These notes follow a nanobody, a single-domain antibody fragment, as its sequence is changed step by step against one face of a bacterial enzyme. Residues are numbered sequentially along each chain.

The target is quinol monooxygenase YgiN from Thermoactinomycetaceae: MNTHFGMYVKFTSHKGKRDLLVKELLTAAKNLQSIEGCLLYIINSSSSDENTVWVTEVWESPEAHKASLLLEESKAAIERAKNLIISVESIELSTIGGKGL

The starting nanobody is: EVQLVESGGGLVQPGGSLRLSCAASGFTFRSYALAWFRQAPGKEREFVAESKSPNTKKYGASVVGRFTMSRDDSKNTVYLQMNSLRAEDTAVYYCAAGLKGGDPNNPDYWGQGTLVTVSS

Predicted complex (target, then binder):
């Protein structure tokens, strides 16, 4: 199969915490620059819901994504983010291609 | 007759892992979101995870990164893989099912629960 592992991820923040969550996610994105298995990591604030951040992710494989979560930097980022969020929802996708990849 | 039967609870040490299962029957499985909730002694019931389909999952903040929910529509079963368990995870874990598009705070069906104890 010539596809990649894609995800749409919805973060729901506590009221008033979305900007802090965006900062944490941007830090995570910066740390992913050195991770070859991560092909795309785009952070988006919802225009209609002040407590929602969407992240568009593409990984070489589900294994590459799973391996990234085991990194100490990732674990620390998740611990810091727990106080900012209510929940995380994801939709797993088979990424076929497109501009930016 | 609708049934949600949880299994896989038990005693585990901190840092350990458990895998819960919930077998469902009596309704059109693919029309329902399946969820895990938990209730610790003296606390209100807490959302843990939800799966609307094999590819759509949602996690509460307290378990994100540690718990993984999976859903097998062919077997009418959902699973909760719980890793890096902590004392705070001690609770009765309930499987629940709600019709997609319904009230997420009031699932239509509940299982009887399975006890998970994390103790050092």
């Amino acid at each position: 199969m010539n596809t990649h592992f894609g995800m749409y991820v919805k973060f729901t923040s506590h009221k008033g915490k979305r900007d802090l969550l965006v900062k944490e996610l941007l830090t995570a994105a910066k740390n992913l620059q050195s991770i070859e298995g991560c092909l795309l990591y785009i952070i988006n604030s919802s225009s209609s819901d002040e407590n929602t951040v969407w992240v568009t992710e593409v990984w070489e494989s589900p294994e590459a994504h799973k391996a990234s979560l085991l990194l100490e930097e990732s674990k620390a980022a998740i611990e810091r983010a727990k106080n900012l969020i209510i929940s995380v929802e994801s939709i797993e996708l088979s990424t076929i291609g497109g501009k930016g990849l | 007759e609708v049934q949600l039967v949880e299994s896989g609870g038990g005693l585990v040490q901190p840092g350990g892992s458990l895998r819960l299962s919930c077998a469902a029957s009596g309704f059109t499985f693919r029309s329902y979101a399946l969820a895990w909730f938990r209730q610790a002694p003296g606390k209100e019931r807490e959302f843990v995870a939800e799966s609307k389909s094999p590819n759509t999952k949602k996690y509460g903040a307290s378990v994100v990164g540690r718990f993984t929910m999976s859903r097998d529509d062919s077997k009418n079963t959902v699973y909760l893989q719980m890793n890096s368990l902590r004392a705070e995870d001690t609770a009765v874990y309930y499987c629940a099912a709600g019709l997609k598009g319904g009230d997420p705070n009031n699932p239509d069906y509940w299982g009887q629960g399975t006890l998970v104890t994390v103790s050092s």

Every structure and every ranking below comes from computation; none of it has been tested in the laboratory.

In the starting model, the nanobody lies along a target strand running from I86 to E92. Most of the contact comes from CDR2 and the framework just after it. Four binder residues make backbone-to-backbone H-bonds: N55 with E92, K57 with S90, Y59 with V88 and A61 with I86. As the binder numbers rise, the target numbers fall, two at a time on both sides, the pattern expected of antiparallel strands.

Side chains add to this backbone pairing. Binder K57 forms a salt bridge with target E92, K58 packs against S87 and E89, and N55 packs against E92. Binder A61 rests on I85 and I86, while V64 covers V88. Further out, binder R86 pairs with target E79 but also sits near K82, a like charge. Binder E50 lies close to target E89, another pair of like charges. This is the first baseline, and each mutant is compared with the best design so far.

The first mutant carries two mutations in CDR2, K57N and K58H. It ranks far worse, so the baseline stays. In the baseline, K57 holds S90 through its backbone and E92 through its charge, while K58 packs on S87 and E89. In the mutant, neither new residue is placed reliably enough to read its contacts. Both mutations remove a lysine's full positive charge beside an acidic stretch of target, which probably hurts, but the pair cannot tell us which one matters more.

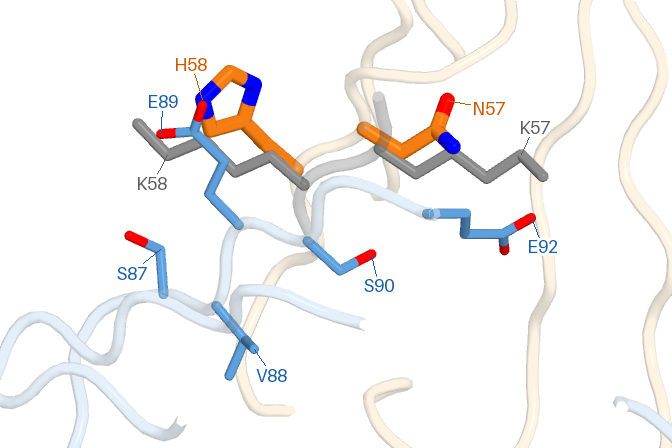
Close-up of K57N and K58H, with the old side chains in gray, the new ones in orange and target residues S87, V88, E89, S90 and E92 in blue. In every panel, a dashed line is a polar contact in that particular model; the description keeps to bonds found in a majority of the models.

Next comes P54R, at the tip of CDR2. The change is predicted to be harmless, with a ranking about level with the baseline, which is kept. P54 only grazes target E92, and R54 finds no lasting partner on the target. The salt bridge between binder K57 and target E92 also disappears from the model. An added positive charge seems to bring little here when it has no settled acidic partner.

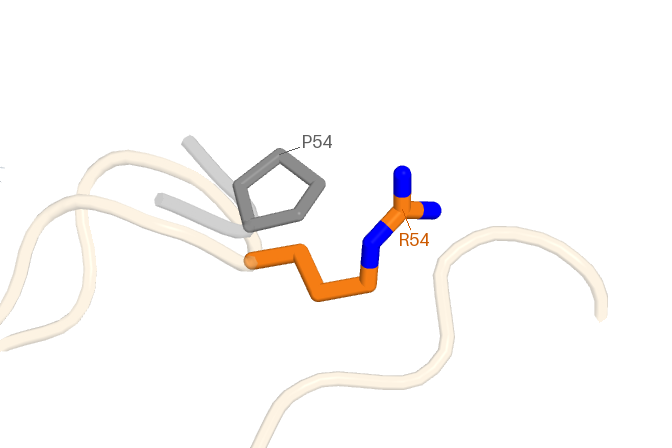
Close-up of P54R, where no target residue is close enough to be drawn.

At position 59, the mutation Y59L leaves the ranking essentially unchanged, and the baseline carries on. Y59 meets the target through a backbone H-bond with V88, and L59 makes the same bond. The side chain goes from aromatic with a polar hydroxyl to purely aliphatic. Since the recorded contact belongs to the backbone, it is reasonable that this swap has little effect.

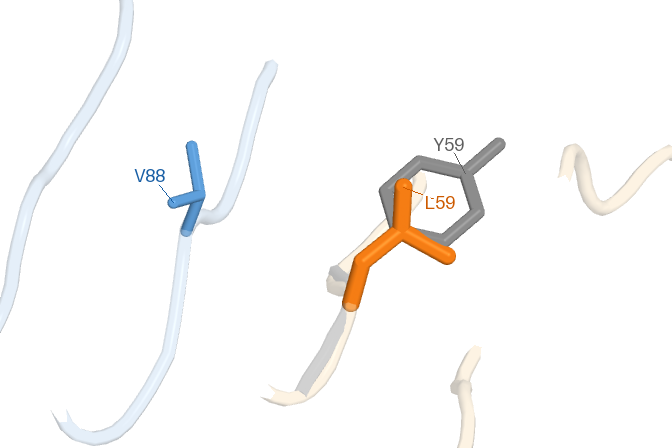
Close-up of Y59L beside target residue V88.

The next mutant combines N55H and T56Y. The modelled interface neither improves nor deteriorates noticeably, so neither mutation is kept. H55 retains the backbone H-bond with target E92 but gives up N55's packing there. T56 has only glancing contact with E89, S90 and I91, whereas Y56 packs on E89 and I91 and adds an H-bond to E89. The larger aromatic side chain offers more contact surface, yet extra contacts do not translate into a better ranking for the pair.

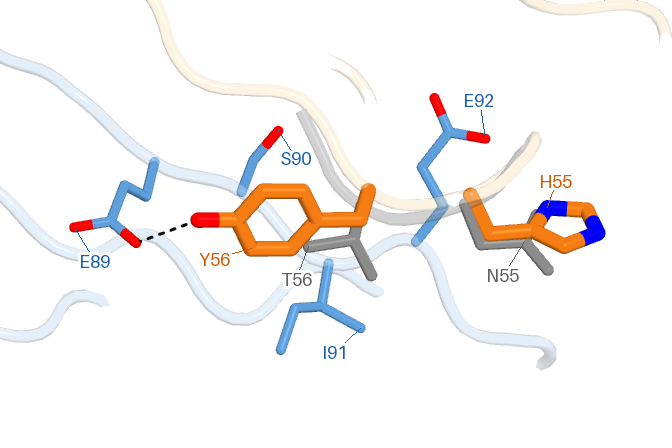
Close-up of N55H and T56Y with target residues E89, S90, I91 and E92.

The mutation K58I stands alone, and it is predicted to be strongly harmful: the mutant ranks far worse and is set aside. K58 packs on target S87 and E89. I58 has no dependable placement in the model, so its own contacts cannot be read. Isoleucine is greasy and uncharged, and losing a positive charge next to acidic E89 is a likely part of the cost.

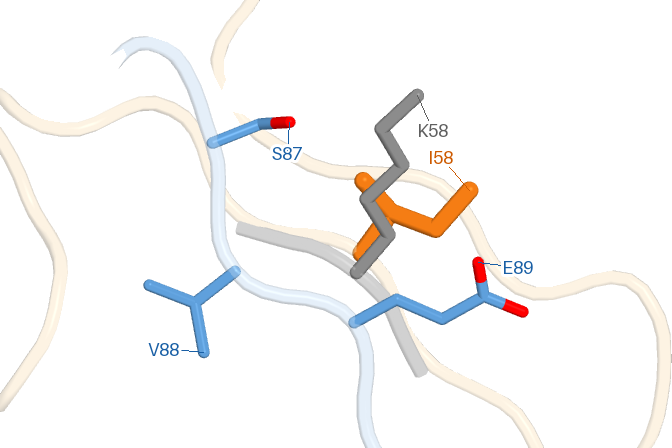
Close-up of K58I with target residues S87, V88 and E89.

Y59F removes only the tyrosine's hydroxyl. This mutant ranks better and becomes the new baseline. F59 keeps the backbone H-bond with target V88, while the salt bridge between binder K57 and target E92 drops out of the model. The hydroxyl has no recorded partner on the target, so a less polar ring may simply suit this spot better. The lost salt bridge evidently does not prevent the predicted gain.

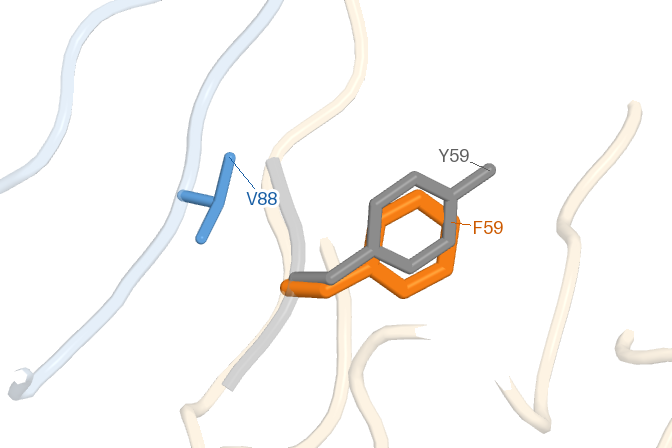
Close-up of Y59F beside target residue V88.

With F59 in place, the next mutation is T56P. It is predicted to impair binding severely, and the baseline is unchanged. T56 lies lightly against target E89, S90 and I91, but P56 cannot be located with confidence. Proline's ring restricts the backbone and removes its NH group, a plausible source of trouble in a segment that pairs with the target through its backbone.

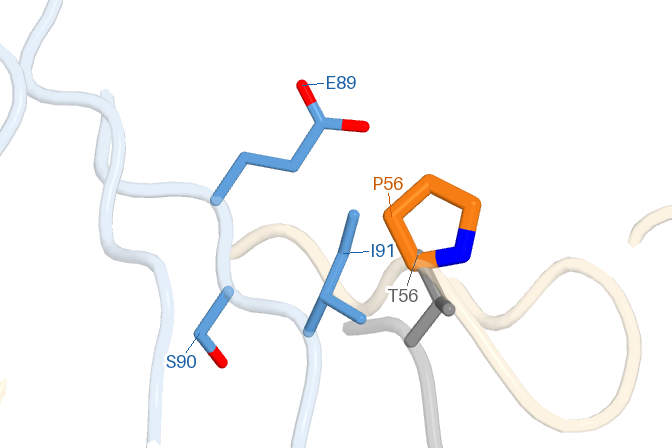
Close-up of T56P with target residues E89, S90 and I91.

N55R puts a long, positively charged side chain opposite target E92. The mutant ranks worse and is not adopted. On paper this is surprising: R55 keeps the backbone H-bond with E92 and packs on that residue as well, where N55 in the current baseline has only the H-bond. Opposite charges should attract, so the contacts do not explain the drop.

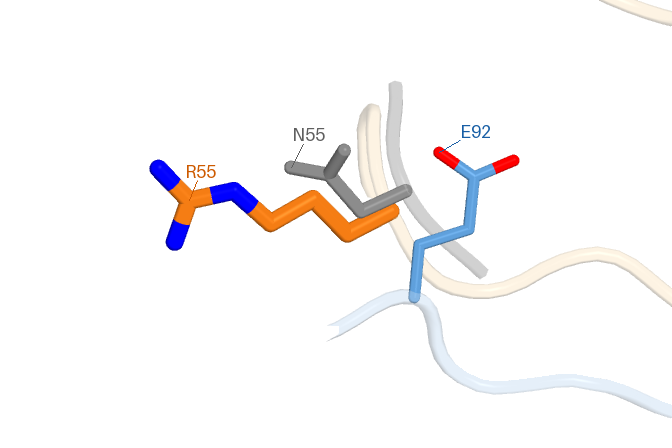
Close-up of N55R beside target residue E92.

Two lysines change together in the mutant with K52N and K57Y. Its modelled interface deteriorates, and the baseline holds. K52 forms a salt bridge with target E89, and N52 makes no lasting contact in its place. Y57 keeps the backbone H-bond with S90 and adds packing on E92. The nearby like charges of binder E50 and target E89 also move apart. Losing the K52 salt bridge may outweigh the new packing, though the two mutations are not separated here.

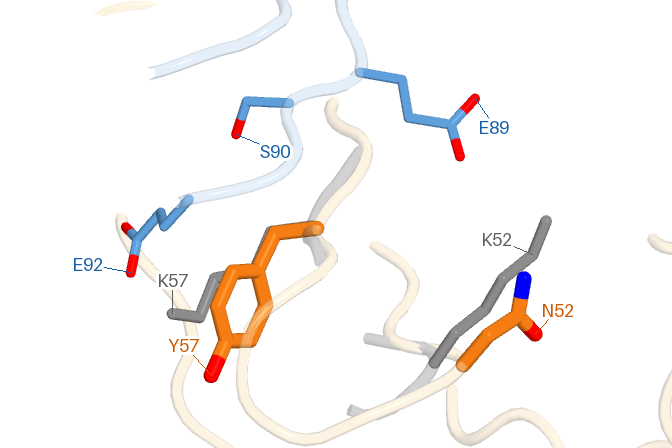
Close-up of K57Y and K52N with target residues E89, S90 and E92.

The following mutant pairs N55D in CDR2 with P104S in CDR3. Together they are predicted to improve binding, and both enter the baseline. D55 preserves the backbone H-bond with target E92. Neither P104 nor S104 has a lasting contact with the target. An acidic side chain facing acidic E92 would not be an obvious choice, and the contacts do not account for the gain. Nor can it be credited to either mutation alone.

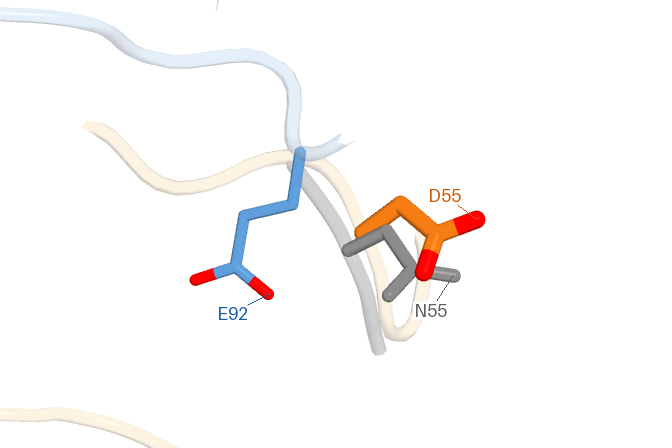
Close-up of N55D beside target residue E92.

D55L and F59R are introduced together on this new baseline. The mutant ranks far worse and goes no further. D55 and F59 hold target E92 and V88 through backbone H-bonds, but neither replacement is positioned clearly enough to confirm that those bonds survive. One mutation puts a greasy side chain where a charged one was, and the other puts a charge where an aromatic ring was. Such a double reversal of polarity may be poorly tolerated, without showing which half does more damage.

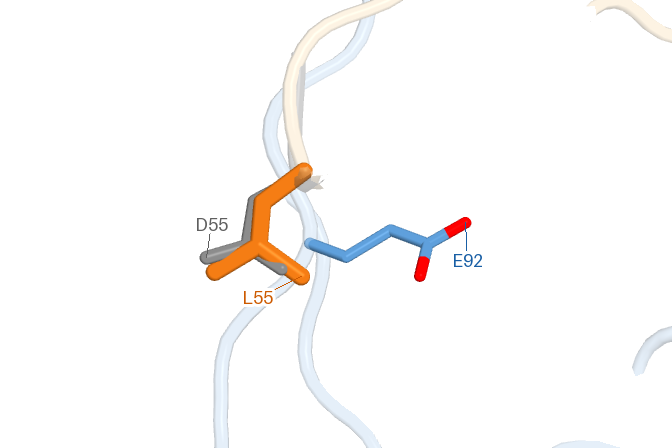
Close-up of D55L beside target residue E92.

T56P now returns, this time with D55, F59 and S104 present. Again it is predicted to be severely harmful, and the baseline remains. T56 still has only light contact with target E89, S90 and I91, and P56 is again poorly resolved. The repeat suggests that the problem lies with proline itself, probably its stiff backbone, and not with one particular background.

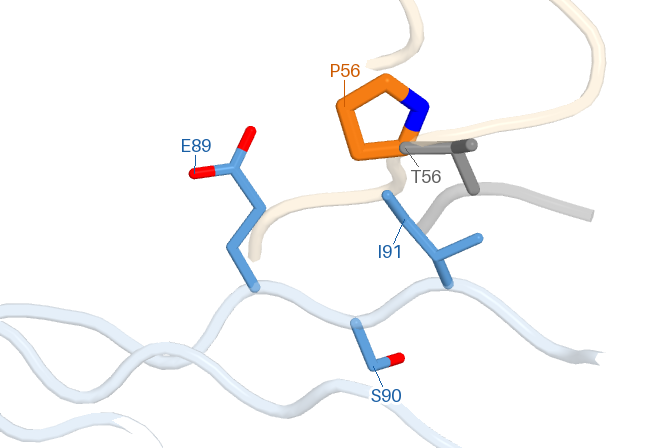
Close-up of T56P with target residues E89, S90 and I91.

K57T exchanges a long charged side chain for a short polar one. The mutant ranks better and is carried forward. T57 keeps the backbone H-bond with target S90, and neighbouring T56 now packs on I91. In this baseline K57 no longer has its salt bridge with E92, so no recorded charge pair is given up. The smaller side chain may let its neighbour settle more closely.

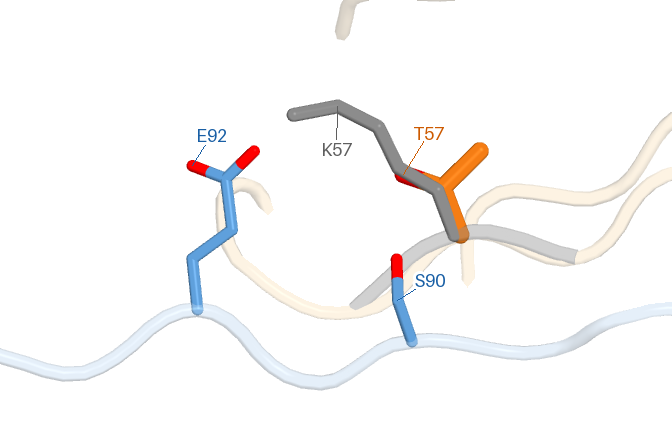
Close-up of K57T with target residues S90 and E92.

L99E lies in CDR3, away from the strand contacts. It too is predicted to be helpful, and E99 joins the baseline. Neither L99 nor E99 keeps a lasting contact with the target. The mutation turns a greasy side chain into a negatively charged one, but the recorded contacts give no reason for the better ranking.

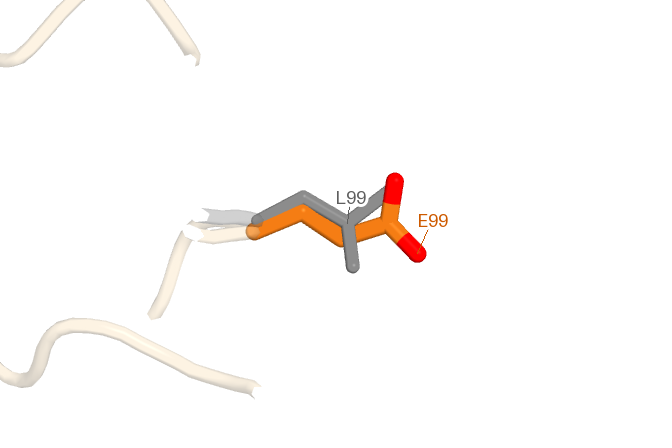
Close-up of L99E, where no target residue is close enough to be drawn.

With T56I, a small polar residue gives way to a larger greasy one. The ranking barely moves, and T56 is retained. In the current baseline T56 packs on target E89 and I91, and I56 packs on the same two residues. Isoleucine might be expected to favor I91, but with the same partners engaged, the extra greasy surface appears to add little.

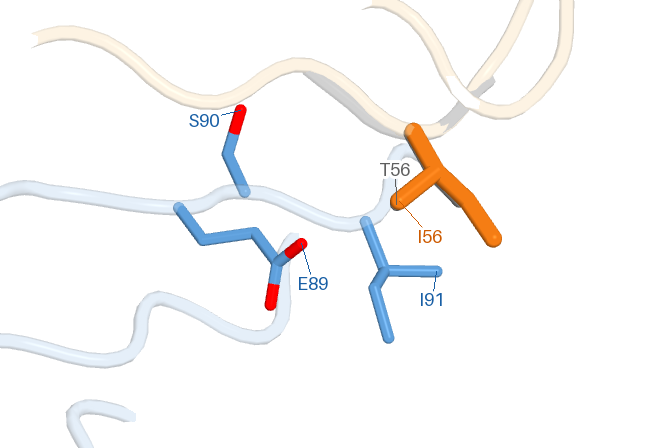
Close-up of T56I with target residues E89, S90 and I91.

D55S and T56S shorten two neighbouring side chains at once. This mutant ranks worse, so D55 and T56 stay. S55 keeps the backbone H-bond with target E92 but loses D55's packing there, and S56 only skims E89, S90 and I91. The salt bridge from binder K52 to target E89 is lost, although T57 gains an H-bond to S90. Smaller side chains leave less surface to pack, which fits the decline, but the pair does not divide the blame.

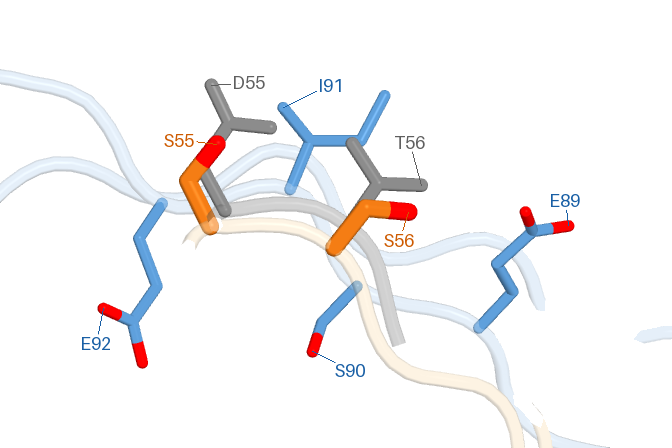
Close-up of D55S and T56S with target residues E89, S90, I91 and E92.

K58I is tried again in the improved background. Once more the modelled interface deteriorates sharply, and K58 is kept. This time the new residue can be seen: I58 packs on target E89 but no longer on S87. Binder E50 also moves out of the like-charge range of E89, which by itself might have been expected to help. As before, the missing positive charge beside E89 is the likeliest simple reason.

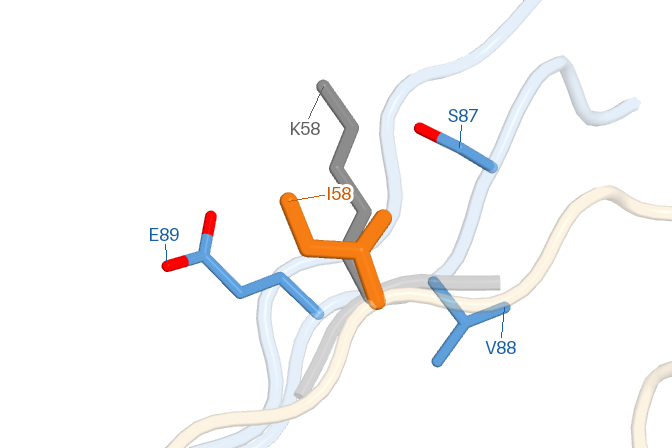
Close-up of K58I with target residues S87, V88 and E89.

Another double mutant carries D55E and K58Q. It ranks far worse and leaves the baseline as it was. The contacts look healthy: E55 keeps the H-bond and packing at target E92, while Q58 packs on S87 and E89 and adds an H-bond to S87. What Q58 lacks is lysine's charge, which may matter more than the extra H-bond. The longer acid at 55 could also contribute, and this mutant cannot rule it out.

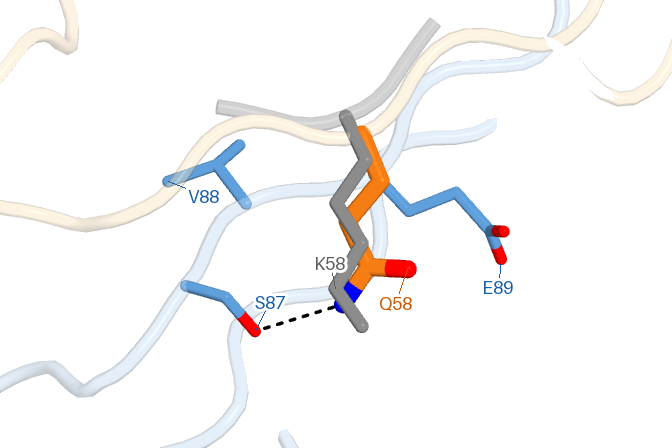
Close-up of K58Q with target residues S87, V88 and E89.

E50R reverses a charge close to target E89. It is predicted to impair binding severely, and E50 remains. Removing a like-charge clash sounds attractive, yet R50 makes no lasting contact with the target, and the salt bridge between binder K52 and target E89 disappears. Losing that charge pair probably contributes to the poor ranking.

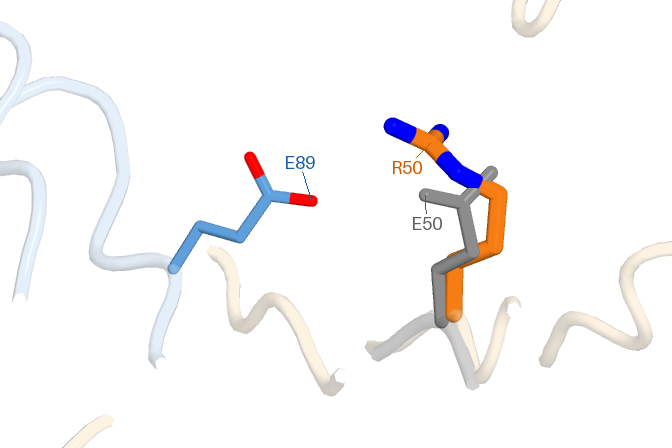
Close-up of E50R beside target residue E89.

The best design overall is therefore the baseline reached with L99E. It differs from the start by N55D, K57T, Y59F, L99E and P104S, and it ranks far better than the start, with a confidently modelled interface.

The final nanobody is: EVQLVESGGGLVQPGGSLRLSCAASGFTFRSYALAWFRQAPGKEREFVAESKSPDTTKFGASVVGRFTMSRDDSKNTVYLQMNSLRAEDTAVYYCAAGEKGGDSNNPDYWGQGTLVTVSS

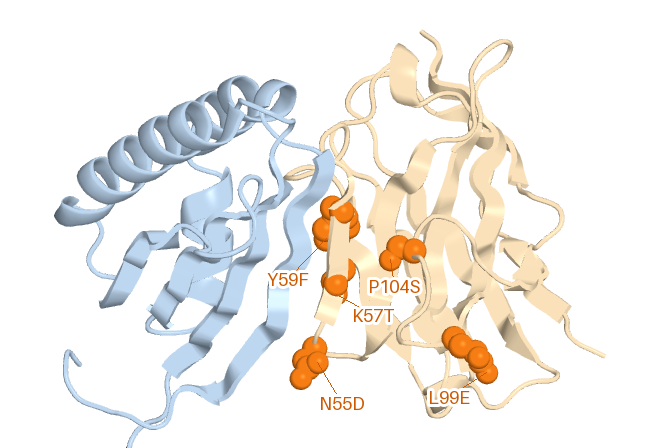
The whole final complex, with the target in pale blue, the binder in pale orange and the side chains that differ from the start as orange spheres.

What does this target want from a binder? The predictions favor a CDR2 segment that pairs with the 86–92 strand through its backbone, with D55, T57, F59 and A61 meeting E92, S90, V88 and I86. That pairing is not enough alone, since several poorly ranked mutants keep their backbone H-bonds.

Position 58 gives the firmest lesson: keep lysine. Isoleucine fails in two backgrounds, and histidine and glutamine appear only in poorly ranked pairs. Positive charge also looks useful at 52, where lysine can reach E89, though K52 was changed only alongside K57. E50 is best left in place despite its like charge near E89.

At 59, phenylalanine is favored, leucine is about as good as the original tyrosine, and arginine is suspect because it was tried only in a pair. At 57, a short polar threonine ranks better than lysine once the salt bridge with E92 is absent. Position 56 accepts threonine or isoleucine, and tyrosine was neutral in a pair, but proline should be avoided. At 55, aspartate belongs to an improved pair, while arginine alone ranks worse; the reason is unclear.

A61, V64 and R86 also support the modelled interface, through greasy contacts at 61 and 64 and a salt bridge with E79 at 86, but none of them was varied. In CDR3, E99 is favored without an explanation from contacts, and S104 cannot be judged apart from D55. The broader advice is to protect the backbone pairing and the well-placed lysines first, and not to assume that an added contact means a better predicted binder.